Substitutions at the interface of a nanobody and an Impact N-terminal domain-containing protein

The target is an Impact N-terminal domain-containing protein from the Terrabacteria group.

Target sequence: MKLLNTYTLEVKKSKFICYYYEVNTVEEVKNIIESLKKEHKKARHIPYAYKIDQIIKKSDDKEPSGTSGMPILNIIEKNNLNHVLIAVVRYFGGIKLGAGGLIRAYGNAAKEGIKVN

Starting nanobody, numbered sequentially along the chain: EVQLVESGGGLVQAGGFLRLSCELRGSTLSGVFVAWFRQAPGKEREFVAGMNEKPVYEEFVKGRFTISRDNAKSTVYLQMSSLKPEDTAIYFCARLGGAGGGDESEDGFYWGRGTQVTVSS

This is the structural model for those sequences.
Amino acid sequence: MKLLNTYTLEVKKSKFICYYYEVNTVEEVKNIIESLKKEHKKARHIPYAYKIDQIIKKSDDKEPSGTSGMPILNIIEKNNLNHVLIAVVRYFGGIKLGAGGLIRAYGNAAKEGIKVN
Amino acid sequence: EVQLVESGGGLVQAGGFLRLSCELRGSTLSGVFVAWFRQAPGKEREFVAGMNEKPVYEEFVKGRFTISRDNAKSTVYLQMSSLKPEDTAIYFCARLGGAGGGDESEDGFYWGRGTQVTVSS
């Protein structure tokens, strides 16, 4: 597994930290998500998506259904990525974004996060 | 190529009802998040409701609209009730996920052409 990029987006005081990984196994994904939870203990949500050949998974991690995992997965599929995990750590900033705001924020964080220099 | 075809818009009196339909041509609903957005004159496009397995609603909906899907017809519906003049807008169907190419917005949505809803007082 290899960290390829990180990107931080702020919207209405909420912070979205995208982590873009190369991964080869589901076990690597589980280890990365556990590590992110330990590093970001105060974060309320770490939605993610990954694709490893025919294995495709997404998680909203207690965000409203379809507002985070799906936007992230869409970035993976639209860019024909494979053997990748995109996880976005969210810190709530005190201002609700609404469902539409979440969809845009997670999508934009993932979209920028995959831009590797 | 996947096309999104909206229908069901029109002119209604305040307090009235409309049912919007969004048909996905060239795709099933499997693995797809379908959403309704709206754009009133002079305003930005705003999220109304969306669905993959479960519905999600923007706060202003307040129970007045219901999103549902018919997998056999590859169609998503927006049942609108208690309509108000401020609901007047072009309603767009949009999708995330699924197979196929086509033009997309910056945030990864693939958009339909929209259907006009006009609510008179």
């Amino acid at each position: 597994m290899k960290l390829l990029n990180t990107y931080t987006l702020e919207v209405k005081k909420s912070k979205f930290i995208c982590y873009y990984y190369e991964v080869n196994t589901v076990e690597e994904v589980k280890n990365i998500i556990e590590s992110l939870k330990k590093e970001h203990k105060k974060a309320r949500h770490i939605p993610y998506a990954y694709k490893i050949d025919q294995i495709i998974k997404k998680s909203d991690d207690k965000e409203p259904s379809g507002t985070s995992g799906m936007p992230i997965l869409n970035i993976i599929e639209k860019n024909n990525l494979n053997h990748v995990l995109i996880a976005v750590v969210r810190y709530f900033g005190g201002i609700k974004l609404g469902a539409g705001g979440l969809i845009r924020a997670y999508g934009n964080a993932a979209k920028e996060g995959i831009k590797v220099n | 190529e996947v096309q999104l075809v909206e229908s069901g818009g029109g002119l209604v009196q305040a307090g009235g009802f409309l049912r919007l339909s969004c048909e996905l041509r060239g795709s099933t609903l499997s693995g797809v998040f379908v959403a309704w957005f709206r754009q009133a004159p002079g305003k930005e496009r705003e999220f109304v409701a969306g669905m993959n397995e479960k519905p999600v609603y923007e706060e202003f909906v307040k129970g007045r609209f219901t999103i549902s899907r018919d997998n056999a017809k590859s169609t998503v519906y927006l049942q609108m009730s208690s309509l108000k003049p401020e609901d007047t807008a072009i309603y767009f169907c949009a999708r995330l996920g699924g197979a196929g190419g086509g033009d997309e917005s910056e945030d990864g949505f693939y958009w339909g052409r929209g259907t006009q809803v006009t609510v008179s007082s």

All structures and binding outcomes here are computed predictions, and none has been checked by experiment.

The first variant carries V56I in the binder's CDR2, a change expected to enhance affinity. Valine rests against target T67, whereas isoleucine, one carbon larger, lies against neighbouring G66 and takes over that contact from binder F33. Binder F37 and D107 also come to touch target R104. A longer hydrophobic side chain plausibly fits better over the backbone that a glycine leaves exposed. This variant becomes the current lead.

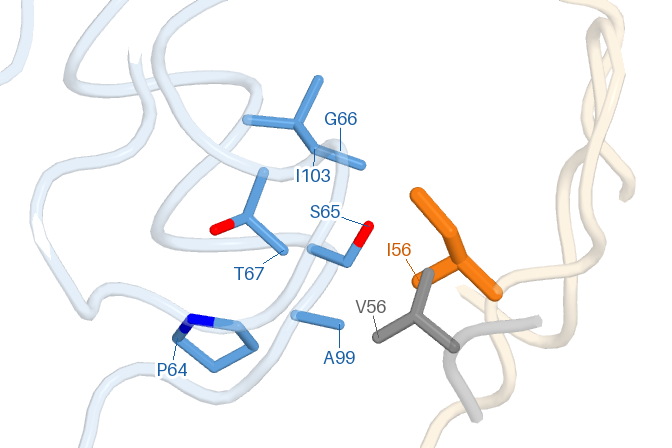
V56I near target G66 and T67, with the old side chain in gray, the new one in orange and target residues in blue. These views use one predicted model apiece and draw its polar contacts as dashes; the description keeps to bonds found in a majority of the models.

Next, G31N+G108L gives a predicted gain. In CDR3, binder G108 only grazes target K78, but leucine settles against R104, G107 and N108 on a target helix. Binder D107 gives up its packing and salt bridge with target R104, while position 31 in CDR1 has no lasting contact before or after. Leucine covering the space over target G107 is the likelier source of the gain, although the pairing leaves this unproven. Both changes are carried forward.

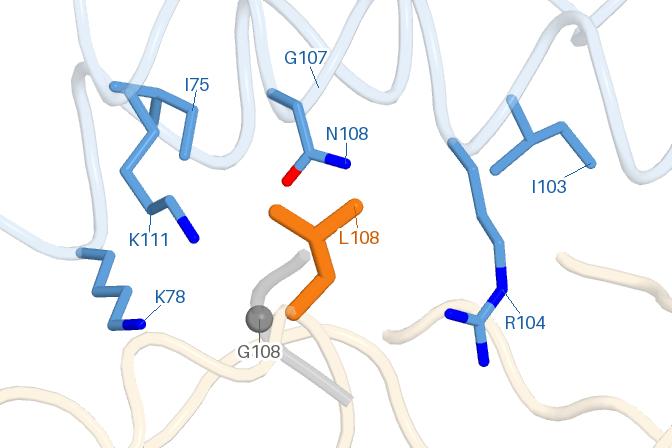
G108L beside target R104, G107 and N108.

E104F+E106A, both in CDR3, is expected to help. Binder E106 forms a salt bridge with target K115 but also sits near the like charge of target E112. Alanine sheds both interactions and keeps the backbone hydrogen bond to target K111. Binder position 104 has no stable contact in either design. Earlier in the loop, the backbones of binder G98 and G100 now hydrogen-bond to target N79, and binder A99 meets target K78. Removing the acidic side chains may relieve repulsion and let the loop reseat. The current lead takes on both changes.

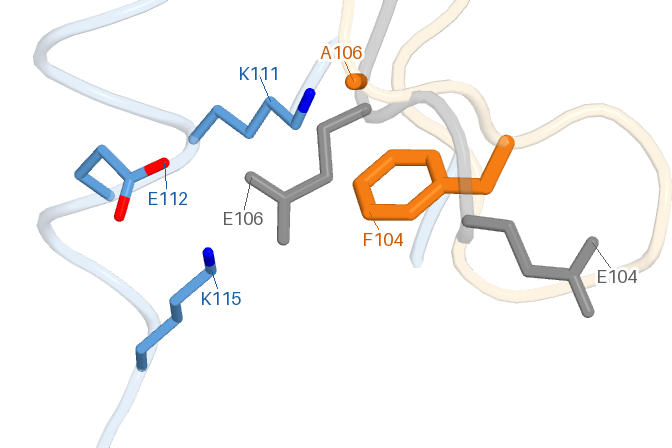
E106A and E104F with target K111, E112 and K115.

I56V+A99L brings a large predicted loss. Valine returns from target G66 to T67, and leucine in CDR3 trades the alanine's packing against target K78 for a glancing touch on E77. The binder shifts, and its G98 and G100 lose their hydrogen bonds to target N79. Binder F33 regains target G66 and the L108 backbone bonds to target N74, apparently without compensating. Either change could be responsible, and neither is kept.

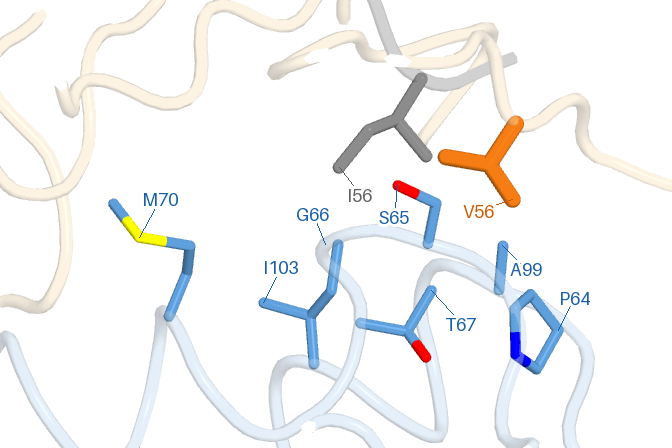
I56V beside the target loop from P64 to T67.

F104Y+F109W, which alters two CDR3 aromatics, is expected to reduce affinity sharply. Tyrosine brushes target N79 where phenylalanine had no firm contact, and tryptophan still lies against target I103. The binder moves, however, separating its E58 from target G98 and its L96 from target N74, and breaking the bond from its G98 to target N79. The larger ring at 109 may fit only by displacing the binder, though the tyrosine could contribute. The current lead stands.

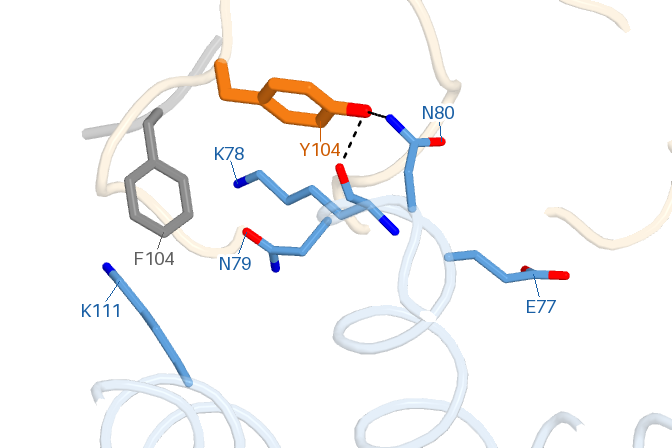
F104Y with target K78, N79 and N80.

With G97S+A106W, the predicted loss is again large. In the current lead, both CDR3 residues bind through their backbones, G97 to target N74 and A106 to target K111. The variant cannot be placed reliably on the target, so its contacts are unknown. Serine may disfavour a backbone shape open to glycine, or tryptophan may be too bulky. The pair is dropped.

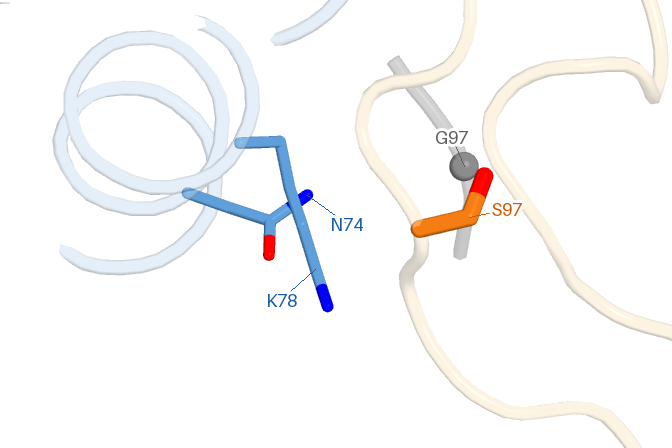
G97S next to target N74 and K78.

K54E+A99L is expected to hurt considerably. In CDR2, K54 has no regular partner, and glutamate just reaches target S65. Leucine at binder position 99 loses the alanine's contact with target K78. In the altered pose, binder I56 moves from target G66 to P64 and A99, binder F33 picks up G66, and the CDR3 bonds to target N79 disappear. Both variants containing A99L lose the hold on K78 and N79, which suggests that the loop needs the smaller alanine, although neither tests it alone. These changes are discarded.

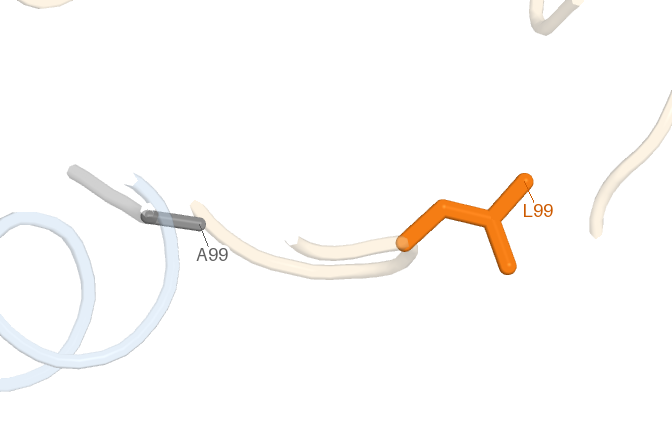
A99L, with the earlier binder laid onto the new pose and no target residue near enough to draw.

N31S+D107H produces a steep predicted loss. In the current lead, binder N31 only skims target K78, and binder D107 only skims target K111. The variant has no dependable pose, and such faint contacts do little to explain why. Removing a negative charge from beside a basic stretch of the target is one possible cause. Neither change is adopted.

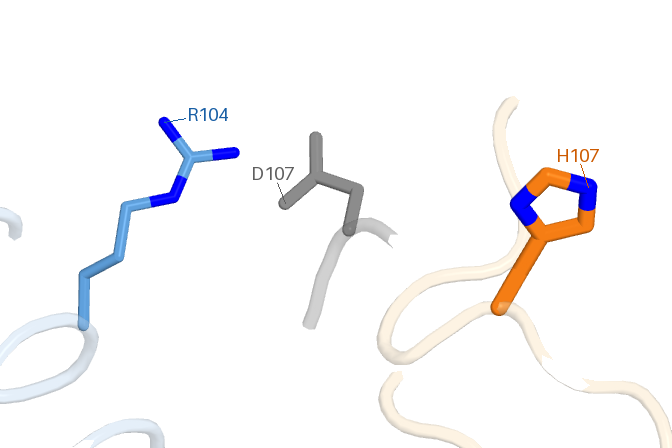
D107H near target R104, with the variant laid onto the earlier design's pose.

At the same positions, N31H+D107T is expected to reduce affinity greatly. Histidine and threonine make no sustained contact, so the light touches on target K78 and K111 vanish. That difference seems too small to account for the outcome, and the original residues may instead help to shape their loops. The current lead retains N31 and D107.

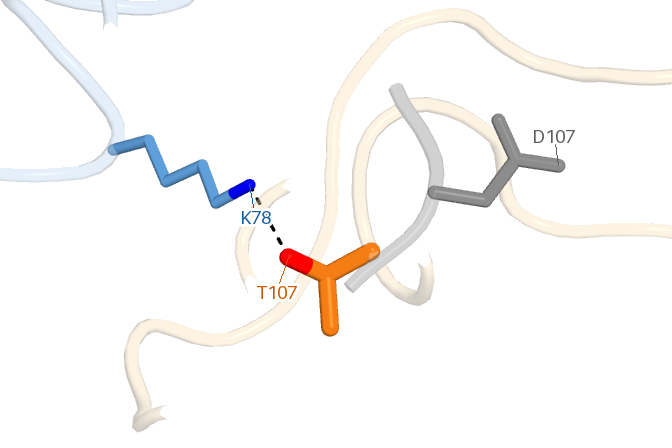
D107T and target K78, with the earlier binder laid onto the new pose.

G98L+G100I in CDR3 is expected to hurt badly. Both binder glycines offer backbone hydrogen bonds to target N79, and with bulky replacements no trustworthy complex emerges. Glycine permits tight turns and a close approach of the main chain, so leucine and isoleucine may obstruct the geometry these bonds require. The glycines stay.

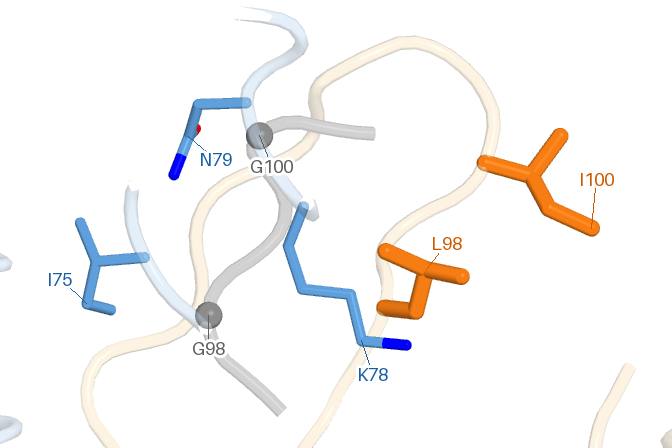
G98L and G100I near target I75, K78 and N79, with the variant laid onto the earlier design's pose.

I56V alone gives a large predicted loss. The isoleucine's packing against target G66 gives way to marginal contacts with target P64, S65, T67 and A99, while binder F33 returns to G66. In CDR3, binder G98 and G100 let go of target N79, and binder A99 leaves target K78. This variant isolates the value of isoleucine and suggests that one extra carbon in CDR2 helps position a different loop. I56 is retained.

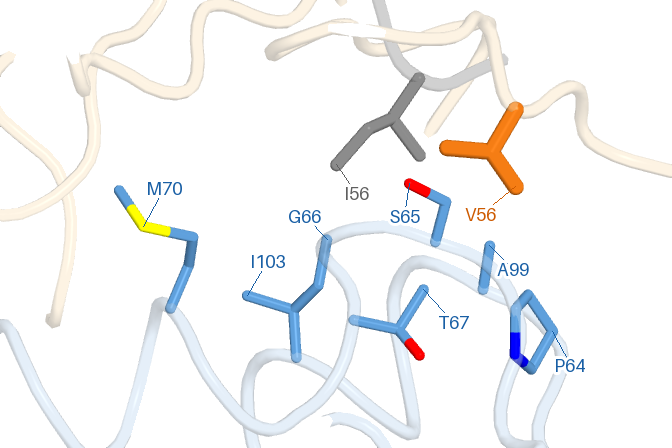
I56V among target P64, S65, G66, T67 and A99.

Another single change, D107L, is expected to reduce affinity severely. The binder's aspartate makes only slight contact with target K111, yet the leucine variant finds no convincing placement. Position 107 therefore matters more than its contacts indicate. Histidine, threonine and leucine all remove the carboxylate, consistent with a role in loop structure or in longer-range attraction to target R104 and K111. The current lead is unchanged.

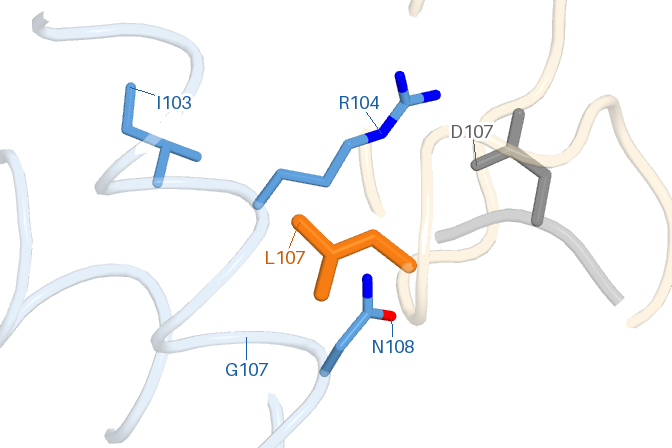
D107L near target I103, R104, G107 and N108, with the variant laid onto the earlier design's pose.

For Y57G+L108Y, the result is a heavy predicted loss. Binder Y57 in CDR2 lightly touches target A99, and binder L108 covers target R104, G107 and N108. The new pose is too uncertain to interpret. Tyrosine may be too large for the leucine's site, or glycine may loosen CDR2 between the contact residues I56 and E58. Both changes are set aside.

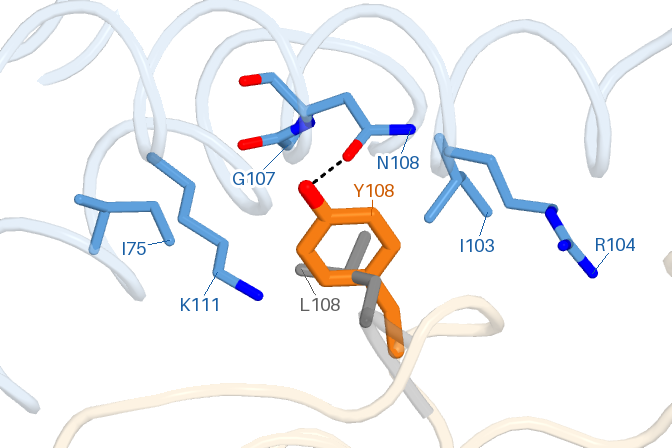
L108Y beside target R104, G107, N108 and K111.

I56E+L96V is expected to hurt substantially. Binder I56 lies against target G66 and binder L96, in CDR3, against target N74, but the variant yields no reliable arrangement. Glutamate would put a charge where a nonpolar group covers target backbone, and the shorter valine might fall short of N74. The two effects cannot be separated, and the current lead remains.

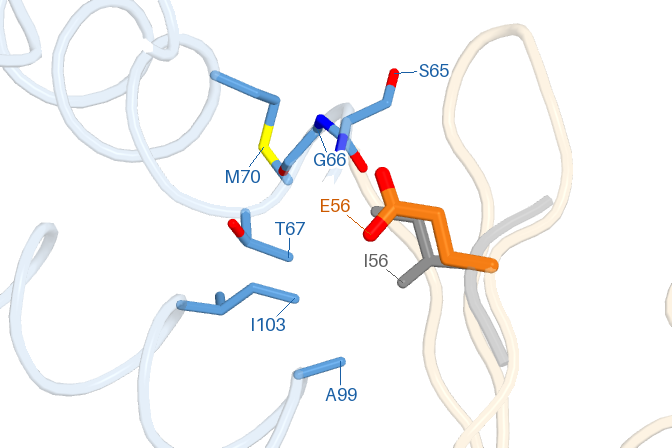
I56E near target S65, G66 and T67, with the variant laid onto the earlier design's pose.

I56V+G100P leads to a major predicted loss. Valine leaves target G66 and merely grazes target S65, T67 and A99. Proline, which restricts the backbone and lacks an amide hydrogen, loses the glycine's bond to target N79. As the binder shifts, its G97, G98 and A99 also disengage from target N74, N79 and K78, respectively. Because I56V is damaging alone, the proline's share is uncertain. Neither change is carried forward.

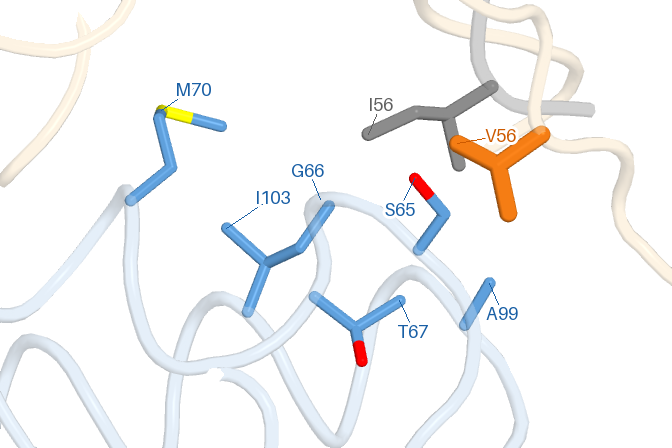
I56V with target S65, G66, T67 and A99.

F109Y in CDR3 is expected to reduce affinity markedly. Either ring packs against target I103, but with tyrosine the binder sits differently. Its I56 slides from target G66 to P64 and A99, and its F33 takes up G66. Binder G98 loses target N79, and binder A99 loses target K78. Tyrosine and tryptophan both add size and a polar group, and both accompany a shifted pose, so this site probably suits a plain phenyl ring. F109 is kept.

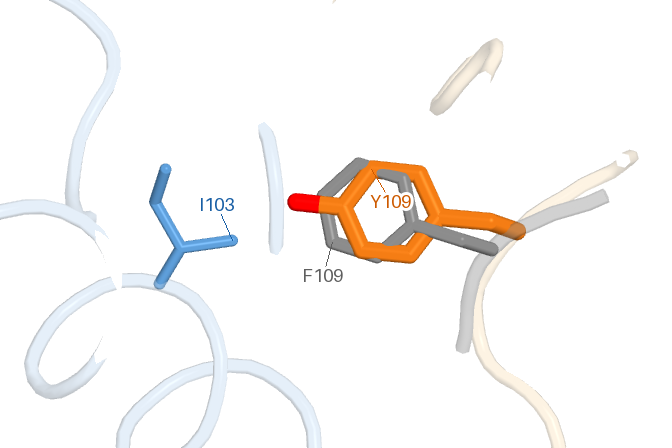
F109Y and target I103, with the earlier binder laid onto the new pose.

The best design overall is thus G31N+V56I+E104F+E106A+G108L, which has a confidently modelled interface and a large predicted gain over the starting nanobody.

Final sequence: EVQLVESGGGLVQAGGFLRLSCELRGSTLSNVFVAWFRQAPGKEREFVAGMNEKPIYEEFVKGRFTISRDNAKSTVYLQMSSLKPEDTAIYFCARLGGAGGGDFSADLFYWGRGTQVTVSS

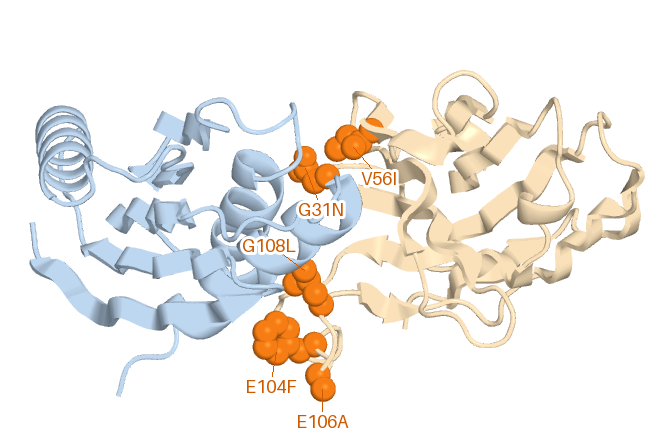
The whole final complex, with the target in pale blue, the binder in pale orange and side chains that differ from the start as orange spheres.

Against this target, the predictions favor closely fitted hydrophobic side chains. Binder F33 covers target M70 and I103, framework F47 covers target A99, G100 and I103, and binder F109 also meets I103. Isoleucine is preferred at binder position 56, over target G66, and leucine appears to suit position 108, over target G107. Binder E58 adds packing against target G98 and a hydrogen bond to the backbone of target A99.

In CDR3, the predictions also favor small residues that let the backbone approach. Beside L96, which rests on target N74, binder G97 bonds to N74, binder G98 and G100 bond to target N79, binder A99 lies against target K78, and binder A106 bonds to target K111. Aspartate is worth keeping at binder position 107 despite its sparse contact. The clearest changes to avoid, each a predicted loss on its own, are I56V, D107L and F109Y. Paired changes argue more tentatively against a charge at binder position 56, tyrosine at 108, and added bulk or rigidity at 97 to 100 or 106.